Designing an antibody Fv against a HicA family toxin

The target was a bacterial addiction module toxin of the HicA family. Its binding site posed a problem of mixed chemistry: basic side chains and small hydrophobic patches lay beside a loop rich in glycine, where much of the accessible surface was backbone. A binder had to accommodate charge, nonpolar surface and peptide groups within a small area.

Target sequence: MPKLPHISGREAVRALQKLGFEVARQKGSHIVMKRGSDGCVVPNHPEIKTGTLAGVLRQAGVSADEFIAAL

Starting Fv: VH: EVKLVESEGGLVQPGSSMKFSCTASGFTFSEYNMAWVRQVPGKGLEWVANINVVIDDTDYLDSLKSRFIISRDNAKNILYLQMSSLKSEDTATYYCARARRGLGIDYWGQGTTLTVSS VL: DIVMTQSQKFMSTSVGDRVSVTCKASQNVLNFVAWYQQKPGQSPKALIYSASTRFSGVPDRFTGSGSGTDFTLTINNVQSEDLAYFCQQSLSTSFTFGGGTKLEIK

Folding the sequences together gives this model.
Amino acid sequence: MPKLPHISGREAVRALQKLGFEVARQKGSHIVMKRGSDGCVVPNHPEIKTGTLAGVLRQAGVSADEFIAAL
Amino acid sequence: EVKLVESEGGLVQPGSSMKFSCTASGFTFSEYNMAWVRQVPGKGLEWVANINVVIDDTDYLDSLKSRFIISRDNAKNILYLQMSSLKSEDTATYYCARARRGLGIDYWGQGTTLTVSS
Amino acid sequence: DIVMTQSQKFMSTSVGDRVSVTCKASQNVLNFVAWYQQKPGQSPKALIYSASTRFSGVPDRFTGSGSGTDFTLTINNVQSEDLAYFCQQSLSTSFTFGGGTKLEIK
């Protein structure tokens, strides 16, 4: 499986927006995103740990390949 | 095996309230987004409501927002649809649906029929 | 709301034929289109997601294609149980369906 990069919360949000997600709301340091019946919560940090990013993608139903292609 | 079983439907008068339940089995219910979809006789499918467990959010067809409430009981593996101020145009077969992350609906219940008639 | 239009409500065909069911979105939905089959007296069943990917267990006689606004479900080797097909956009929270296309089998 492709490895996930070390990226910022803003970079993750931008990639997810390219994949059709919209920002629904921001709650503190977390950005809530929706796409159809899917959703995820992105930590808006300067760098997201790859384990945390993997969790975000699982929430969203997005494969690592799809995500990396949208970076 | 994934199973979604809706409660029994009925015949009610306009203005009435009714609540459907959907019992889920064969998967970890609390981890999945769920939805209700209805089918008007002889017509297409219409998304009624969905509930998103990840972002703790509900969404509704705009025309139904004031009258329909989706909810869930994760301890009992039950999805609900509370319907109030029912109108004749709410006559339909209602399906419990599991939303597969990133994919749309992967499993549909057998459906339950609501008839709203005077 | 994103409107999904299936312009052909009915299509006449015969067992063994190839048919194409079309679906047009009122705005760009990327590849977030699903297709469902419904037989008489049954609930819908999932066929295609992400415009072209078959759900597990779906025969390869069903193929999906398209992106953006124009989508097609191609059904090869039509069988007597093939009846109604619906498209759906899954991009927005409104989750709109096409009006459906019913095959009339001769």

All structures and outcomes here were computed, and no affinity was measured. The prefixes H: and L: mark the antibody's heavy and light chains, and unprefixed residues belong to the target. Numbering runs sequentially along each chain and follows no antibody convention.

In the starting model, CDR-H2 lay against the target's strands, with H:Ile55 packed among them and H:Asp57 and H:Asp59 paired with basic residues. CDR-H3 reached Asp38 and the helix around Arg58, while the light chain covered Leu19, Gly20 and the stretch from Arg35 to Ser37. Each candidate was made from the baseline, the best design up to that point, and compared with it.

Candidate 1. The reading on L:L91F + L:S92D was a probable loss in predicted affinity. In CDR-L3, L:Leu91 had packed against Gly20 and Arg35 and shared a backbone hydrogen bond with Gly36, which L:Ser92 only grazed. The mutant could not be placed reliably on the target, so its contacts were unknown. A bulkier ring or a new charge might have disturbed this close approach, but neither mutation was tested alone.

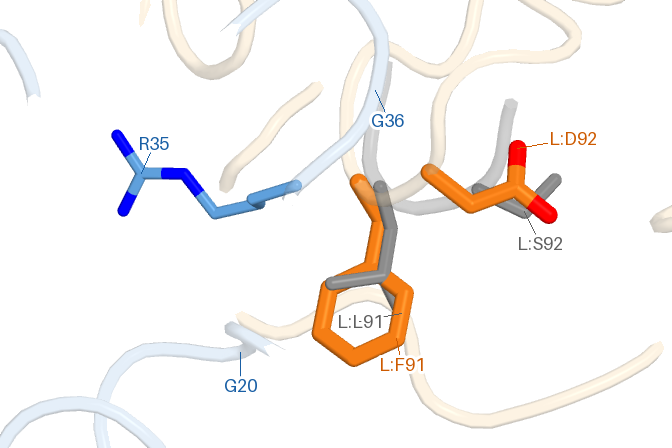
L:L91F + L:S92D laid onto the earlier design's pose near Gly20, Arg35 and Gly36, with old side chains in gray, new ones in orange and target residues in blue. These views use one predicted model apiece and draw its polar contacts as dashes; a bond that most other predictions lack is treated as absent in the text.

Candidate 2. For H:D59S, the predicted call was worse binding. H:Asp59 in CDR-H2 had formed a salt bridge with Lys34, which the short, neutral serine could not reproduce. However, the model gave no dependable binding position, leaving it unclear whether the lost charge or some other property of serine was responsible.

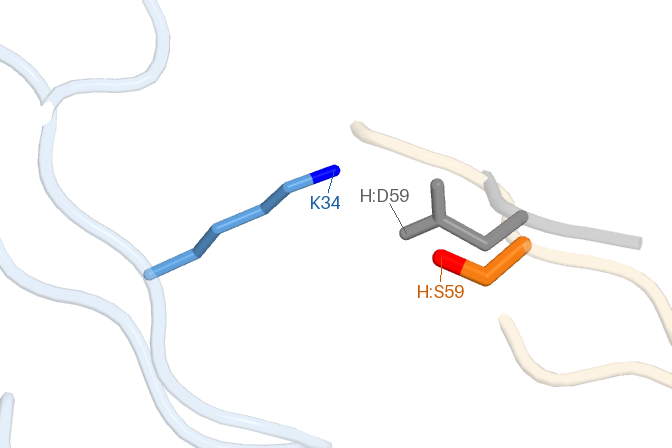
H:D59S shown with Lys34.

Candidate 3. L:F32I was modeled next, and it appeared to enhance binding greatly. In CDR-L1, L:Phe32 had rested against Leu19 and Arg35, whereas isoleucine packed against Arg35 alone. An arginine offers a hydrocarbon stem as well as a charge, and the compact, branched side chain may have fitted it more comfortably than phenylalanine did. The contacts alone did not explain so large a gain. This candidate became the baseline.

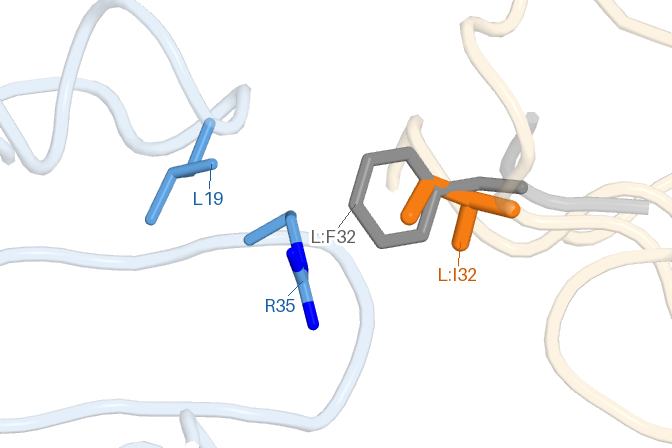
L:F32I shown with Leu19 and Arg35.

Candidate 4. L:I32N was evaluated, and the computed verdict was a loss. Asparagine, similar in size but polar, gave up the packing on Arg35 and only brushed that residue and Leu19. The comparison suggested that a small side chain was not sufficient and that this position needed real packing contact. L:Ile32 stayed.

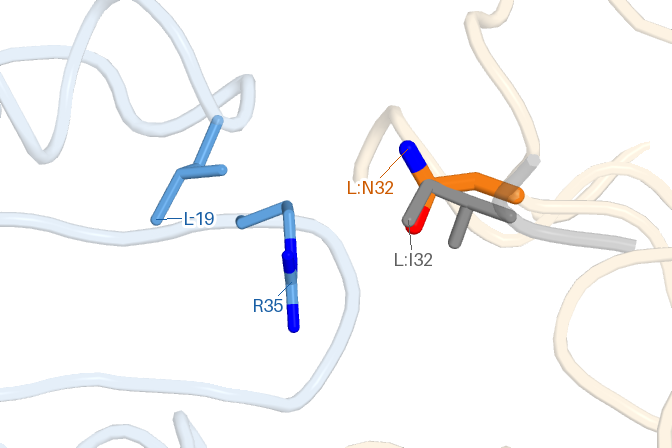
L:I32N shown with Leu19 and Arg35.

Candidate 5. Once L:F95L was made, the predicted interaction was greatly strengthened. L:Phe95 in CDR-L3 had lain against Gly36 and Ser37, and in this model leucine kept the contact with Gly36. Because glycine has no side chain, a partner must approach its backbone directly. A smaller, more flexible hydrophobic residue may have done so with less crowding, although no new contact marked the gain. The mutation joined L:F32I in the baseline.

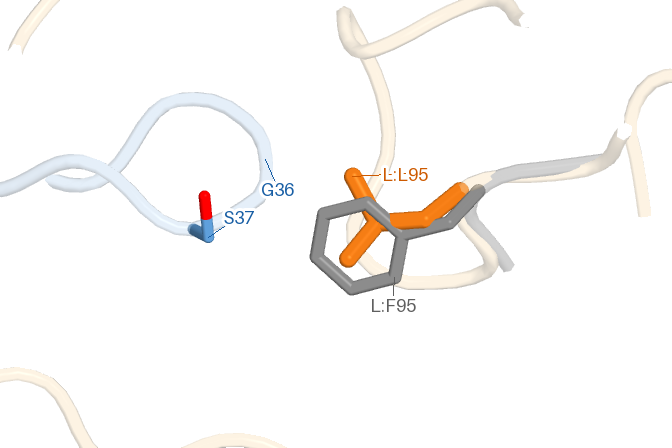
L:F95L shown with Gly36 and Ser37.

Candidate 6. The L:L30Y variant was predicted to bind less well and was dropped. L:Leu30 in CDR-L1 had made only glancing contact with Lys18, Leu19 and Gly20, at the end of a target helix. Tyrosine packed on Gly20, so the loss was not evident from the contacts. Possibly the large ring was awkward to accommodate there.

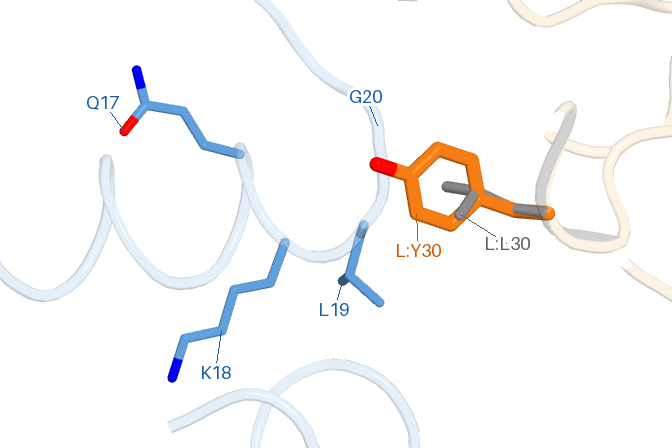
L:L30Y shown with Gln17, Lys18, Leu19 and Gly20.

Candidate 7. L:I32Y probably made no real difference to predicted affinity. Where isoleucine had packed only on Arg35, tyrosine packed on both Leu19 and Arg35 and formed hydrogen bonds to Arg35 and the Leu19 backbone. Meanwhile, L:Leu91 lost its packing on Arg35. The hydrogen bonds, unavailable to the original phenylalanine, may have offset the cost of housing a ring. The baseline kept isoleucine.

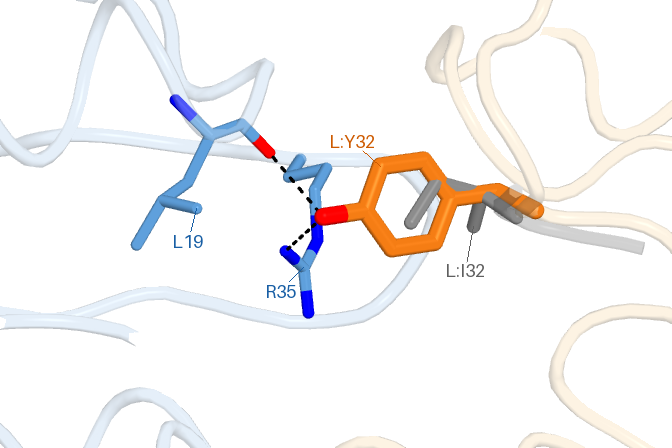
L:I32Y shown with Leu19 and Arg35.

Candidate 8. The computed call on L:S90H was no appreciable difference. L:Ser90 in CDR-L3 had skirted Arg35 and Gly36, while the longer histidine reached Ser37, packing against it and forming a hydrogen bond. Polar groups must shed water to pair with each other, which may explain why the new bond brought no net benefit. The mutation was not kept.

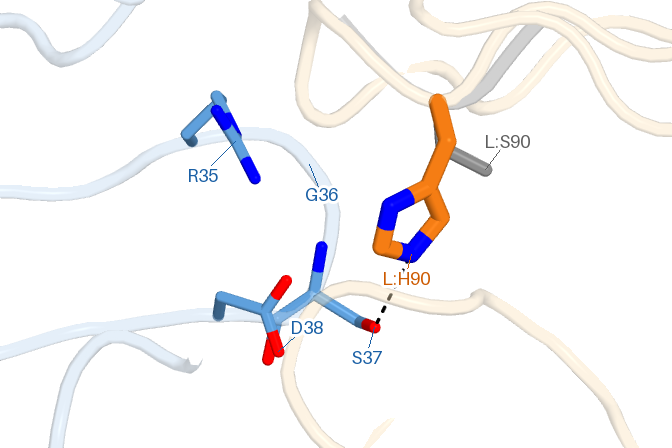
L:S90H shown with Arg35, Gly36, Ser37 and Asp38.

Candidate 9. When L:L95R was modeled, it appeared to impair binding. In place of leucine's packing on Gly36, arginine formed hydrogen bonds to the Gly36 backbone and to Ser37, on which it also packed. Across the interface, H:Asp57 lost its salt bridge to Arg25. That loss, or the cost of confining a long, charged side chain beside the loop, may have outweighed the new bonds. L:Leu95 remained.

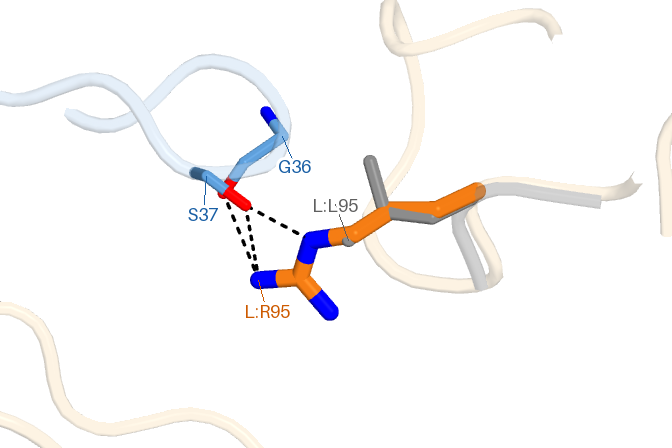
L:L95R shown with Gly36 and Ser37.

Candidate 10. For H:I55E, the predicted verdict was a large loss. H:Ile55 in CDR-H2 had packed against Val32, Lys34, Gly39 and Cys40, with its backbone hydrogen-bonded to Arg25. Glutamate exchanged all of this for salt bridges to Arg25 and Lys27. Other contacts shifted as well: H:Asn33 and H:Asn52 gained hydrogen bonds to Asp38, H:Val54 met Cys40, and H:Arg101 left Gln59. The likely lesson was that charge pairing could not replace a hydrophobic anchor on the strands, even with basic residues close by. Isoleucine was retained.

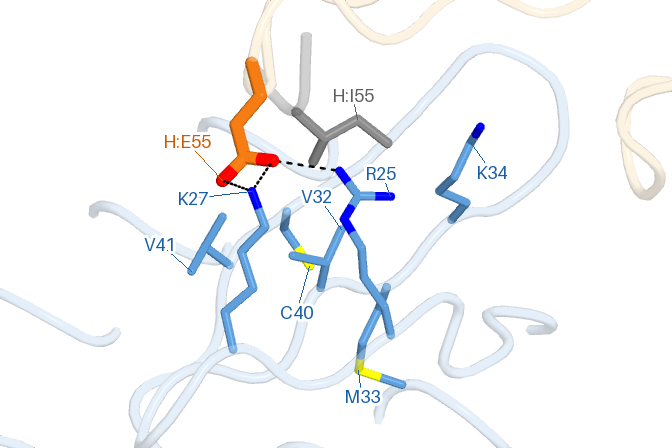
H:I55E shown with Arg25, Lys27, Val32, Lys34, Cys40 and neighboring target residues.

Candidate 11. With H:L103K + L:S90L in place, the modeled interaction was strengthened. Neither leucine nor lysine at H:103, in CDR-H3, made persistent contact with the target. Leucine at L:90 only skirted Arg35 and Gly36, as serine had. The contacts therefore offered no explanation, though an indirect effect on loop shape was possible. Neither mutation could be credited separately, and both entered the baseline.

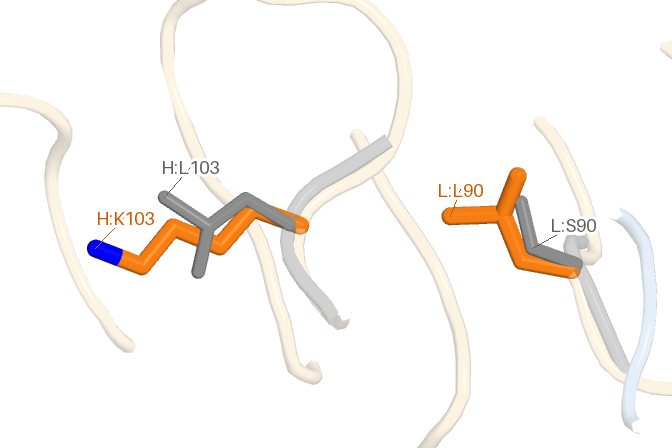
H:L103K + L:S90L, with no target residue near enough to be drawn.

Candidate 12. The H:D59N variant showed neither gain nor loss in predicted binding. Asparagine gave up the salt bridge to Lys34 and held no lasting target contact, while the framework residue H:Trp47 gained packing on Ser37. The bridge thus seemed dispensable in this baseline, where H:Asp57 also paired with Lys34. Serine had fared worse, perhaps because it lacked the shape that aspartate and asparagine share, or because it was tried in an earlier design. H:Asp59 stayed.

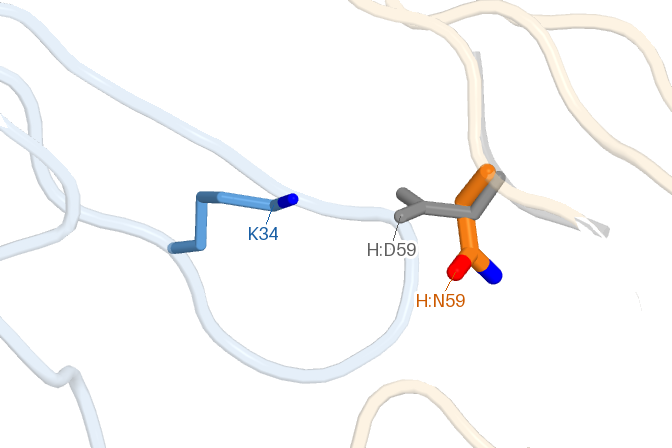
H:D59N shown with Lys34.

Candidate 13. The reading on L:S92H was probably no real change in predicted affinity. L:Ser92 had grazed Gly36, and histidine made similarly faint contact with Glu22 and Gly36. L:Thr93 gained packing on Gly36 as L:Leu30 lost it on Leu19. This CDR-L3 position seemed too peripheral for the ring to contribute much, and the baseline was unchanged.

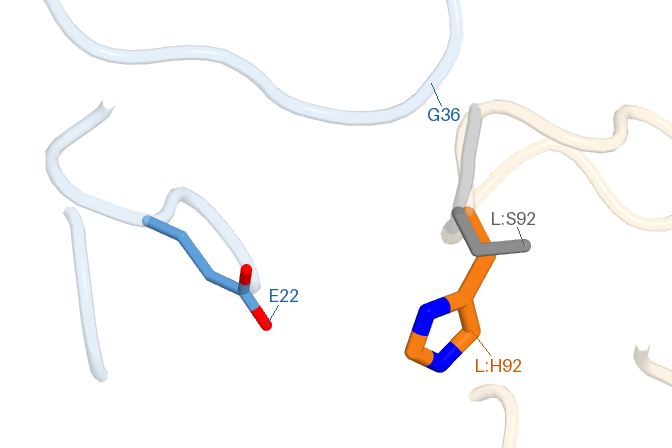
L:S92H shown with Glu22 and Gly36.

Candidate 14. For H:D57E, the predicted call was about the same binding. Glutamate preserved both of aspartate's salt bridges from CDR-H2, to Arg25 and Lys34, and added packing on Arg25. H:Asn33 also gained a hydrogen bond to the Ser37 backbone, and H:Val54 packed on Gly39. The two flexible basic side chains apparently accepted a carboxylate at either length. Aspartate was kept.

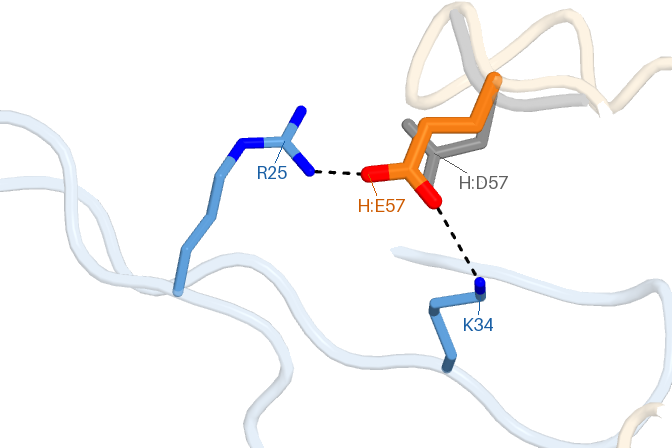
H:D57E shown with Arg25 and Lys34.

Candidate 15. L:I32Y was modeled again, now alongside H:L103K + L:S90L, and it appeared to leave binding essentially unaffected. Tyrosine once more extended isoleucine's packing on Arg35 to Leu19, with hydrogen bonds to Arg35 and the Leu19 backbone. This time L:Leu91 lost no packing, so that earlier loss was unlikely to be the whole reason for the tie. Isoleucine remained.

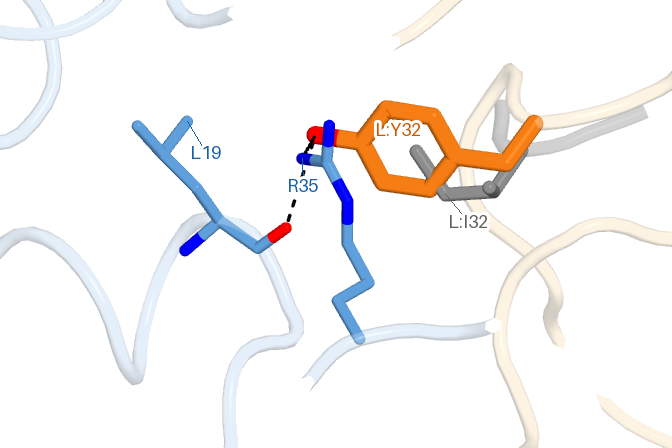
L:I32Y in the later baseline, shown with Leu19 and Arg35.

The best design was candidate 11, which carried L:F32I + L:F95L + H:L103K + L:S90L. It was predicted to bind far better than the starting Fv, and its interface was modeled with confidence.

Final Fv: VH: EVKLVESEGGLVQPGSSMKFSCTASGFTFSEYNMAWVRQVPGKGLEWVANINVVIDDTDYLDSLKSRFIISRDNAKNILYLQMSSLKSEDTATYYCARARRGKGIDYWGQGTTLTVSS VL: DIVMTQSQKFMSTSVGDRVSVTCKASQNVLNIVAWYQQKPGQSPKALIYSASTRFSGVPDRFTGSGSGTDFTLTINNVQSEDLAYFCQQLLSTSLTFGGGTKLEIK

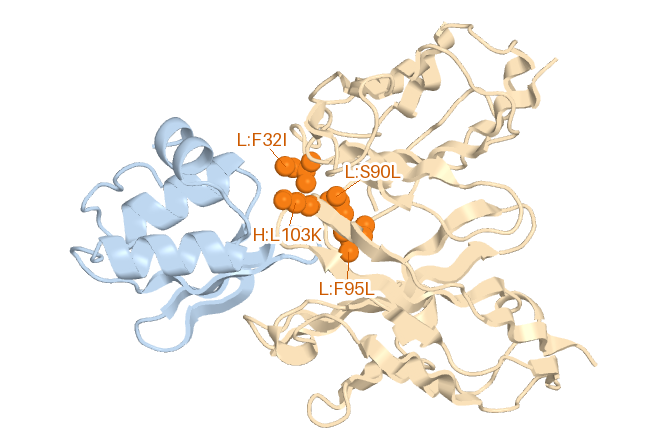
The final complex, with the target in pale blue, the binder in pale orange and side chains that differ from the start as orange spheres.

On the heavy chain, the predictions favored a hydrophobic anchor at H:55, against Val32, Lys34, Gly39 and Cys40. Beside it, either acidic residue at H:57 paired with Arg25 and Lys34, while H:59 accepted aspartate or asparagine. The final model also held the target's loop through hydrogen bonds involving backbone, from H:Asn52 to Ser37, H:Gly102 to Asp38 and L:Leu91 to Gly36. H:Val54 and H:Arg101 rested on Gln59. Of these five binder residues, only L:Leu91 was varied, and never alone.

On the light chain, the predictions favored moderately sized aliphatic side chains: isoleucine at L:32 against Arg35, with tyrosine an equal alternative, and leucine at L:95, which lay against Gly36 and Ser37 in the final model. Leucine was also preferred to tyrosine at L:30, and H:Lys103 with L:Leu90 was supported only as a pair. The choices to avoid were phenylalanine at L:32 or L:95, asparagine at L:32, arginine at L:95, serine at H:59, the combination L:L91F + L:S92D and, above all, glutamate at H:55. Well-fitted nonpolar packing generally served predicted binding better than added hydrogen bonds or salt bridges.